# Shaping a minibinder for a ribosomal protein acetyltransferase

The target is [ribosomal protein bS18]-alanine N-acetyltransferase from Bacillota, or possibly one domain of it.

Target sequence: MPVVIEPMRVRDLDAVLAIERVSFPTPWSRYAYLSELLENDRAHYVVARTADGKVAGYLGLWMIVDEGHITTIAVHPAYRGRGVGRQLLAAAERIVQAQGGVRLTLEVRVSNYAAYSLYQKFGYVNVGIRPGYYRDNNEDAIIMWKELYQDSR

Starting design, a 70-residue minibinder: MTRAERAQANADWVNDLFEMIAARLLEEYERAPRKTERALARYRRKLDELERWREEQLARVRRGGTPPPP

Predicted structure:
């Protein structure tokens, strides 16, 4: 489905937090998002906005040296399976490349087959496991990378 | 979760990520076909940048800012 990817604003946070609470067992707080938006110069947060102005999903990443590390990604349940996640990941790639980055990295729960499958289809590869990474249930994380092509033109 | 516990968890997250990226920077240097002066300088520059990033994030953690760990 068509969405516009644009910078996350403080005014988006009510919608972002609503998605957060239904998407994650340990949702981020409003304060955490404000800290990222207002105090982290290395952070890039975007929303996927529908034509009627709703937030369908969001993504955040940190630029650390020459890597983009995805800190969060979610799609509202009503919009899942409609290409919103792919559009968010494509935007992350553009942001990282624009900053001179050469890689995107992320962690995903070993049990999250839907997210793992999406990342594989978008060109991420499994490069390892972090044992006991998720504190809520001591679940392992899969570490995934996508190497980015340099703009040679 | 208490403020102190959240701050500790955020600091642990920052340091864990630092260690993971530092290991990748070292591997990149070790894999260089030739250990030129330019390759070493690039590695040192990236490591210095990573250290500054960590210091910035830990300062934010002490003020109560940064996202919680996953």
């Amino acid at each position: 489905m068509p969405v516009v990817i644009e910078p996350m604003r403080v005014r988006d946070l009510d919608a972002v937090l609503a998605i957060e609470r239904v998407s994650f067992p340990t949702p981020w707080s409003r304060y955490a998002y404000l800290s990222e938006l207002l105090e982290n110069d290395r952070a890039h947060y975007v929303v996927a906005r529908t034509a009627d102005g709703k937030v369908a999903g969001y993504l955040g990443l940190w630029m650390i040296v020459d890597e983009g590390h995805i800190t969060t990604i979610a799609v509202h349940p009503a919009y899942r399976g409609r290409g919103v996640g792919r559009q968010l990941l494509a935007a992350a790639e553009r942001i990282v490349q624009a900053q001179g980055g050469v890689r995107l990295t992320l962690e995903v729960r070993v049990s999250n087959y839907a997210a793992y499958s999406l990342y594989q289809k978008f060109g991420y590869v499994n490069v390892g496991i972090r044992p006991g990474y998720y504190r809520d249930n001591n679940e392992d994380a899969i570490i995934m990378w996508k190497e980015l092509y340099q703009d040679s033109r | 979760m208490t403020r102190a516990e959240r701050a500790q968890a955020n600091a642990d997250w920052v340091n864990d990520l630092f260690e993971m990226i530092a290991a990748r920077l070292l591997e990149e240097y070790e894999r260089a076909p030739r250990k030129t002066e330019r390759a070493l300088a690039r590695y040192r520059r990236k490591l210095d940048e990573l250290e500054r990033w960590r210091e910035e994030q830990l300062a934010r953690v002490r003020r109560g800012g940064t996202p919680p760990p996953p």

All the structures and binding effects described here are computed predictions, and none has been measured.

## Along the binder's second helix

The first variant carries R60E, in the binder's second helix, and computed binding goes down. The original arginine hydrogen-bonds to the side chain and backbone of target S35, forms a salt bridge with E36, and lies against E39 and N40. Glutamate finds no lasting partner there. A shorter, negative side chain probably suits this acidic stretch poorly, and the starting design remains the running best.

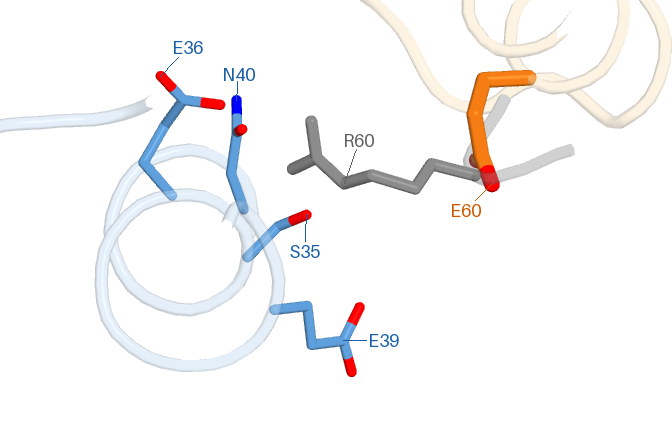
R60E beside target S35, E36, E39 and N40, with the old side chain in gray, the new one in orange and target residues in blue. Only one of the repeated predictions is pictured each time, with dashes for its possible hydrogen bonds; some don't hold up in repeat predictions, and the text doesn't count them.

L50I, on the same helix, is predicted to diminish binding. Leucine rests against target V65, whereas isoleucine only grazes I64 and V65, and the hydrogen bond from binder Q57 to target N40 disappears. The two side chains are equal in size, but isoleucine branches closer to the backbone, so shape seems to matter here. Leucine stays.

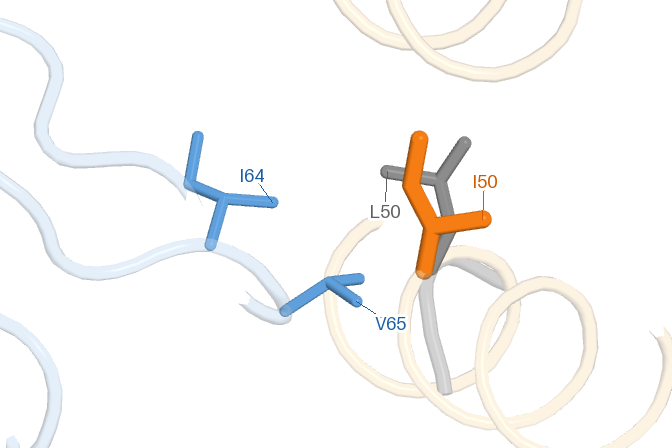
L50I with target I64 and V65.

The next variant pairs K46Y with W53M, and computed binding falls. Tyrosine at 46 still touches target V65 but cannot reproduce the lysine's salt bridge to D66. Methionine at 53 keeps the tryptophan's contacts with target R42 and I64 but loses W62. Either loss could be responsible, since the mutations arrive together, and neither is kept.

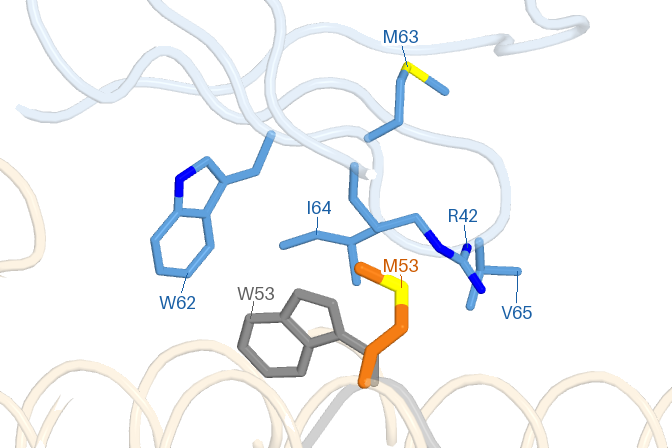
W53M among target R42, W62, M63, I64 and V65.

## The first helix and the tail

In the binder's first helix, L17R leaves computed binding about where it was. Leucine sits against target W62 and I64. Arginine instead hydrogen-bonds to H69 and forms a salt bridge with E107, while coming close to the positive R130. The new polar contacts may just offset the lost hydrophobic packing and the charge repulsion. The running best keeps its leucine.

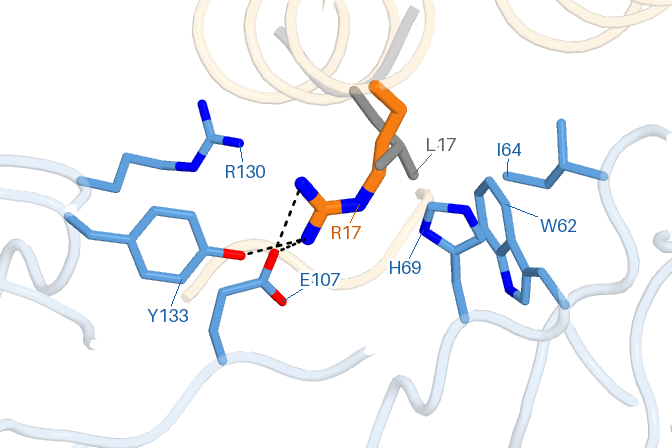
L17R with target W62, I64, H69, E107, R130 and Y133.

Combining E56R in the second helix with P70F at the tip of the tail makes little difference to predicted binding. Position 56 gives up its salt bridge with target R42, and the arginine only brushes D41. Proline at 70 touches target Y133 and Y134, while phenylalanine keeps only Y134. Other tail contacts appear, including a backbone hydrogen bond from binder P68 to target W28, and might compensate. The pair is not carried forward.

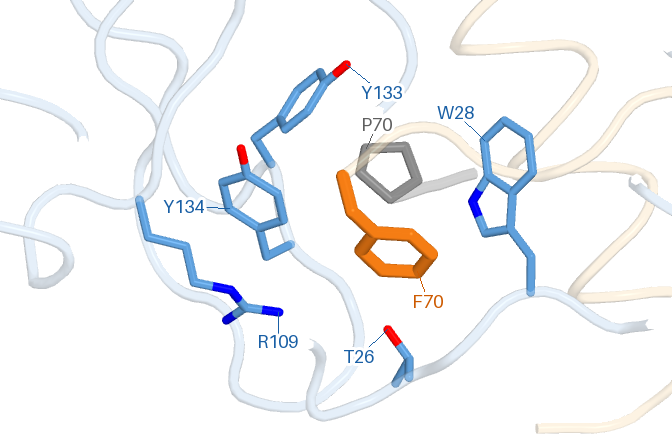
P70F near target W28, Y133 and Y134.

With D12G, back in the first helix, computed binding is essentially unchanged. The aspartate's salt bridge to target R135 is gone, and glycine makes no stable contact in its place. That bridge apparently contributes little, as is often the case when water competes for charged groups. The running best retains D12.

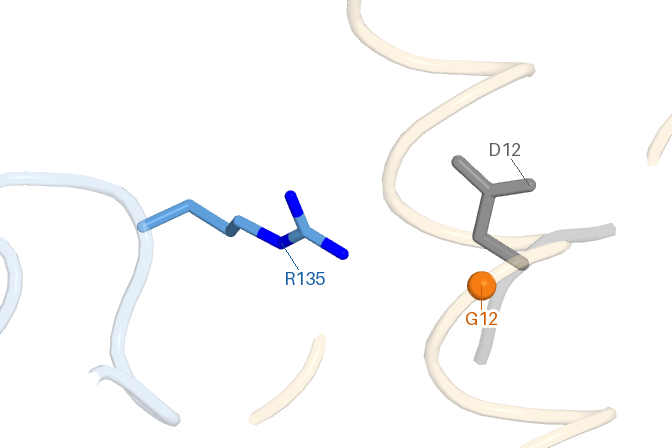
D12G opposite target R135.

Predicted binding also holds level with M20Y. Methionine lies at the edge of contact with target H69, E107, R130 and I143, and tyrosine settles against I143. Elsewhere, binder L17 parts from target W62, and hydrogen bonds to target N40 and Y31 drop out, so the gain and the losses may cancel. The starting design is still the running best.

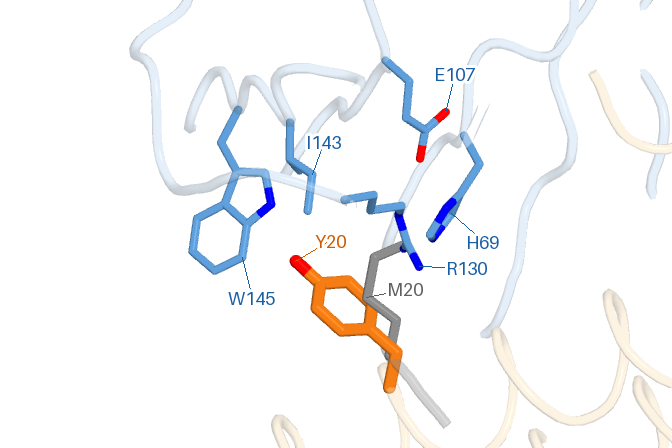
M20Y with target H69, E107, R130, I143 and W145.

One helical turn further on, R24V is predicted to boost binding. The arginine forms a salt bridge with target E67 and lies against W145, but it also brings its charge close to target R103. Valine keeps the W145 contact with no charge at all, and binder I21 now reaches E67. Further along the helix, binder A9 meets target R135 and binder W13 meets target Y133. Relief from repulsion, together with this added packing, plausibly outweighs the lost bridge. This variant becomes the running best.

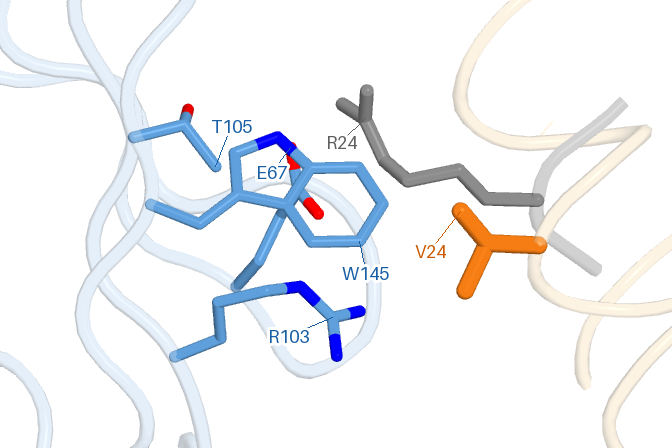
R24V with target E67, R103, T105 and W145.

Adding T66L in the tail sends computed binding up. Threonine only skims target S35, and leucine is in similarly light contact with A32 and W62, while binder W13 loses touch with target Y133. A hydrophobic side chain may be more at home near A32 and W62, but the contacts do not really explain the gain. The running best now carries R24V and T66L.

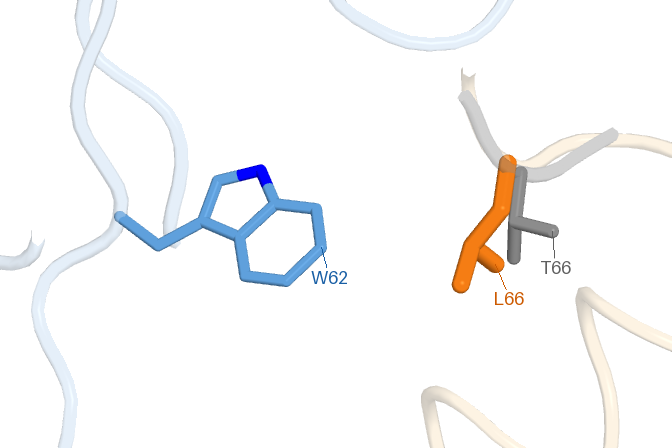
T66L near target W62.

## Around the target's V65 loop

K46H and E49L, made together in the second helix, bring computed binding down. Histidine at 46 stays against target V65 but loses the salt bridge to D66. Leucine at 49, although more hydrophobic than glutamate, makes less contact with V65. Both variants that replace K46 lose the D66 bridge and fare worse, which suggests that it matters, though each includes a second mutation. The pair is dropped.

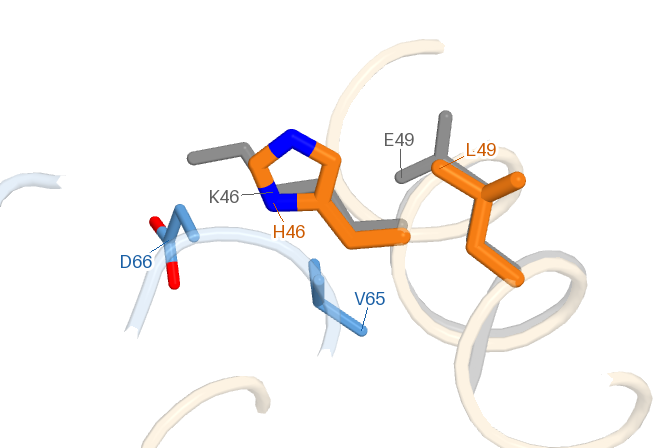
K46H and E49L beside target V65 and D66.

L50M is predicted to diminish binding sharply. Methionine lies against target V65 just as leucine does, so the local contacts do not account for the drop. The visible changes are in the binder's tail, where P67 leaves target W62 and P70 leaves Y133 and Y134 as other contacts form. Taken with L50I, this suggests that leucine's particular shape helps seat the binder, and L50 is retained.

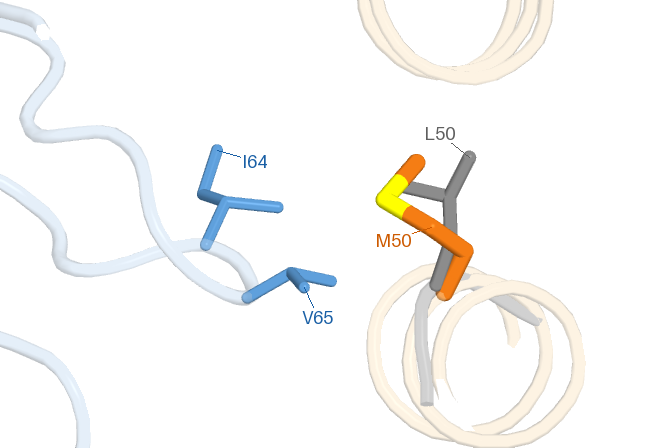
L50M with target I64 and V65.

## Facing the target's S35 to R42 stretch

With R60N, computed binding goes down steeply. In the running best, R60 hydrogen-bonds to target S35, pairs with the charge of E36 and rests on N40. Asparagine can form hydrogen bonds too, but it holds no steady contact here, probably because it is too short to span the gap. The mutation is discarded.

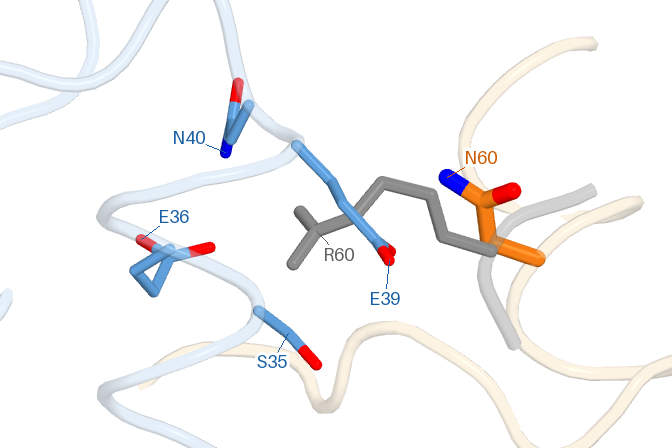
R60N with target S35, E36, E39 and N40.

R60G likewise produces a large fall in predicted binding. Removing the side chain removes its contacts with target S35, E36 and N40. Glycine also tends to destabilize helices, although that is not needed to explain a loss shared with the other replacements. The running best is unchanged.

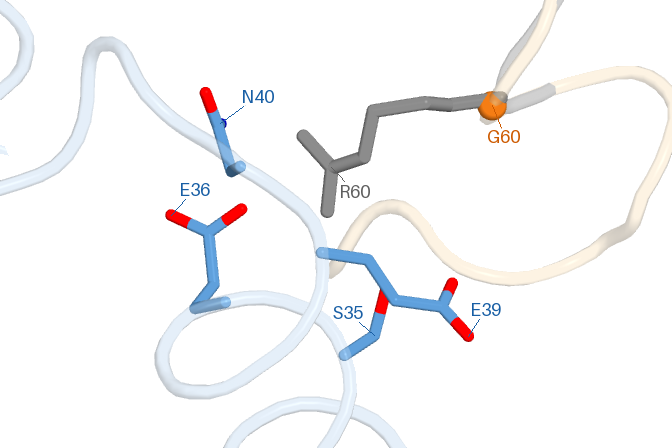
R60G facing target S35, E36, E39 and N40.

The variant R60S is predicted to diminish binding greatly as well. Serine's small hydroxyl side chain takes over none of the arginine's contacts. Glutamate, asparagine, glycine and serine all fail to engage the target from this position, which points to a need for arginine's reach, its positive charge, or both. R60 stays.

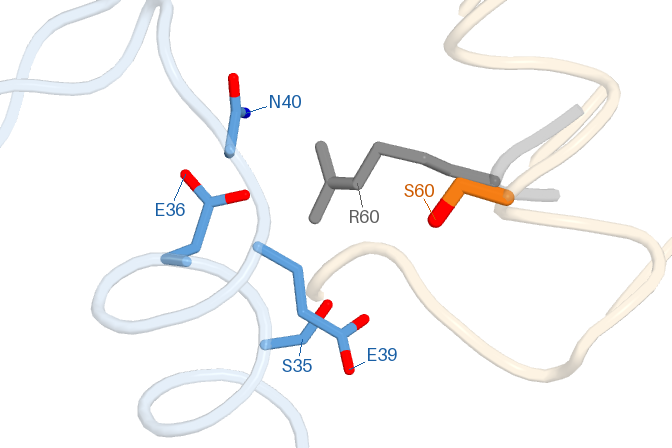
R60S opposite target S35, E36, E39 and N40.

A turn earlier in the helix, Q57E takes computed binding far down. The glutamine of the running best makes only glancing contact with target N40 and R42. Glutamate is nearly the same shape, but it puts a negative charge near target E36, and the tail loses contacts with target S35, E36 and W28. Repulsion is the likely cause, and the mutation is not kept.

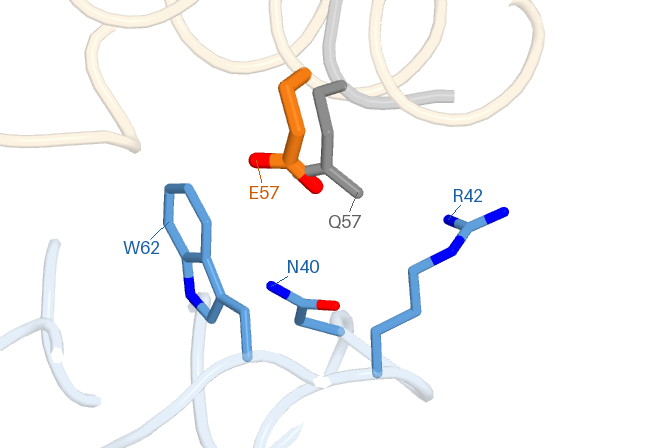
Q57E with target N40, R42 and W62.

When Q57Y is combined with the tail mutation P69A, computed binding goes up. Where glutamine hardly engages, tyrosine hydrogen-bonds to target N40 and lays its ring against R42 and W62. Position 69 only brushes target R135, whether it is proline or alanine. The contacts make tyrosine the likelier contributor, but no variant separates the two.

The neighbors adjust as well. Binder L66 now rests on target W62, while binder W53 leaves it, and binder E56 comes near the like charge of target D41. Binder R60 trades its bonds to target S35 and E36 for a hydrogen bond to the backbone of E39, hinting that its reach matters more than any particular partner. Both mutations join the running best.

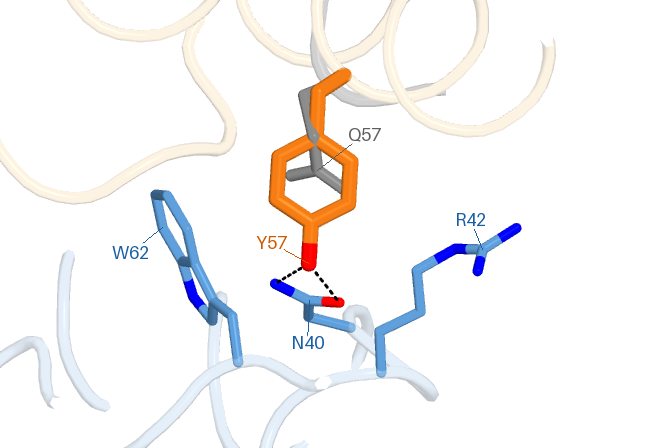
Q57Y with target N40, R42 and W62.

## The interface as a whole

The best design overall carries R24V, Q57Y, T66L and P69A. Its computed binding is far above that of the starting design, and its interface is predicted with confidence.

Final sequence: MTRAERAQANADWVNDLFEMIAAVLLEEYERAPRKTERALARYRRKLDELERWREEYLARVRRGGLPPAP

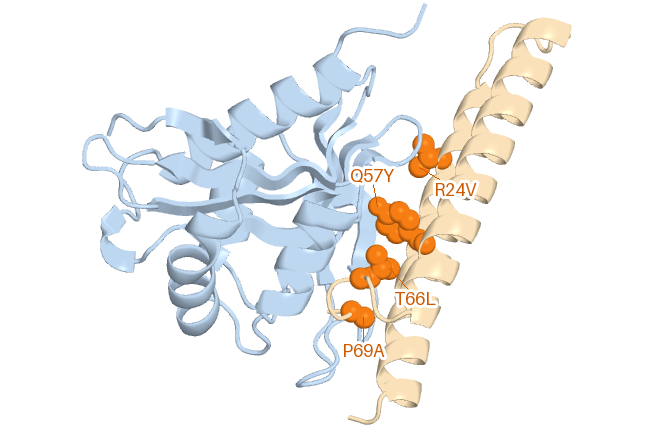
The whole final complex, with the target in pale blue, the binder in pale orange and the side chains that differ from the start as orange spheres.

The predictions favor a binder that covers the target's hydrophobic W62, I64 and V65. In the final model, binder W13, L17, Y57, L66 and P67 gather around W62, I21 and W53 cover I64, and K46, E49 and L50 meet V65. The tail's prolines extend the interface to target W28, Y133 and Y134.

The clearest preferences lie on the binder's second helix. Position 60 favors arginine, long enough to reach the target's S35 to N40 stretch, and position 50 favors leucine over even its close relatives. On the less direct evidence of paired mutations, the predictions also favor a hydrogen-bonding aromatic ring at 57, tryptophan at 53, and a lysine at 46 that can pair with target D66. Elsewhere they prefer a small, uncharged valine at 24, against target W145, and leucine at 66. Binder positions 12, 17 and 20, and 56 and 70 as a pair, tolerate the replacements tried.

The changes to avoid, according to these predictions, are a negative charge at binder 57 or 60 near target E36, a short side chain at 60, a reshaped one at 50, and probably a positive charge at 24 beside target R103.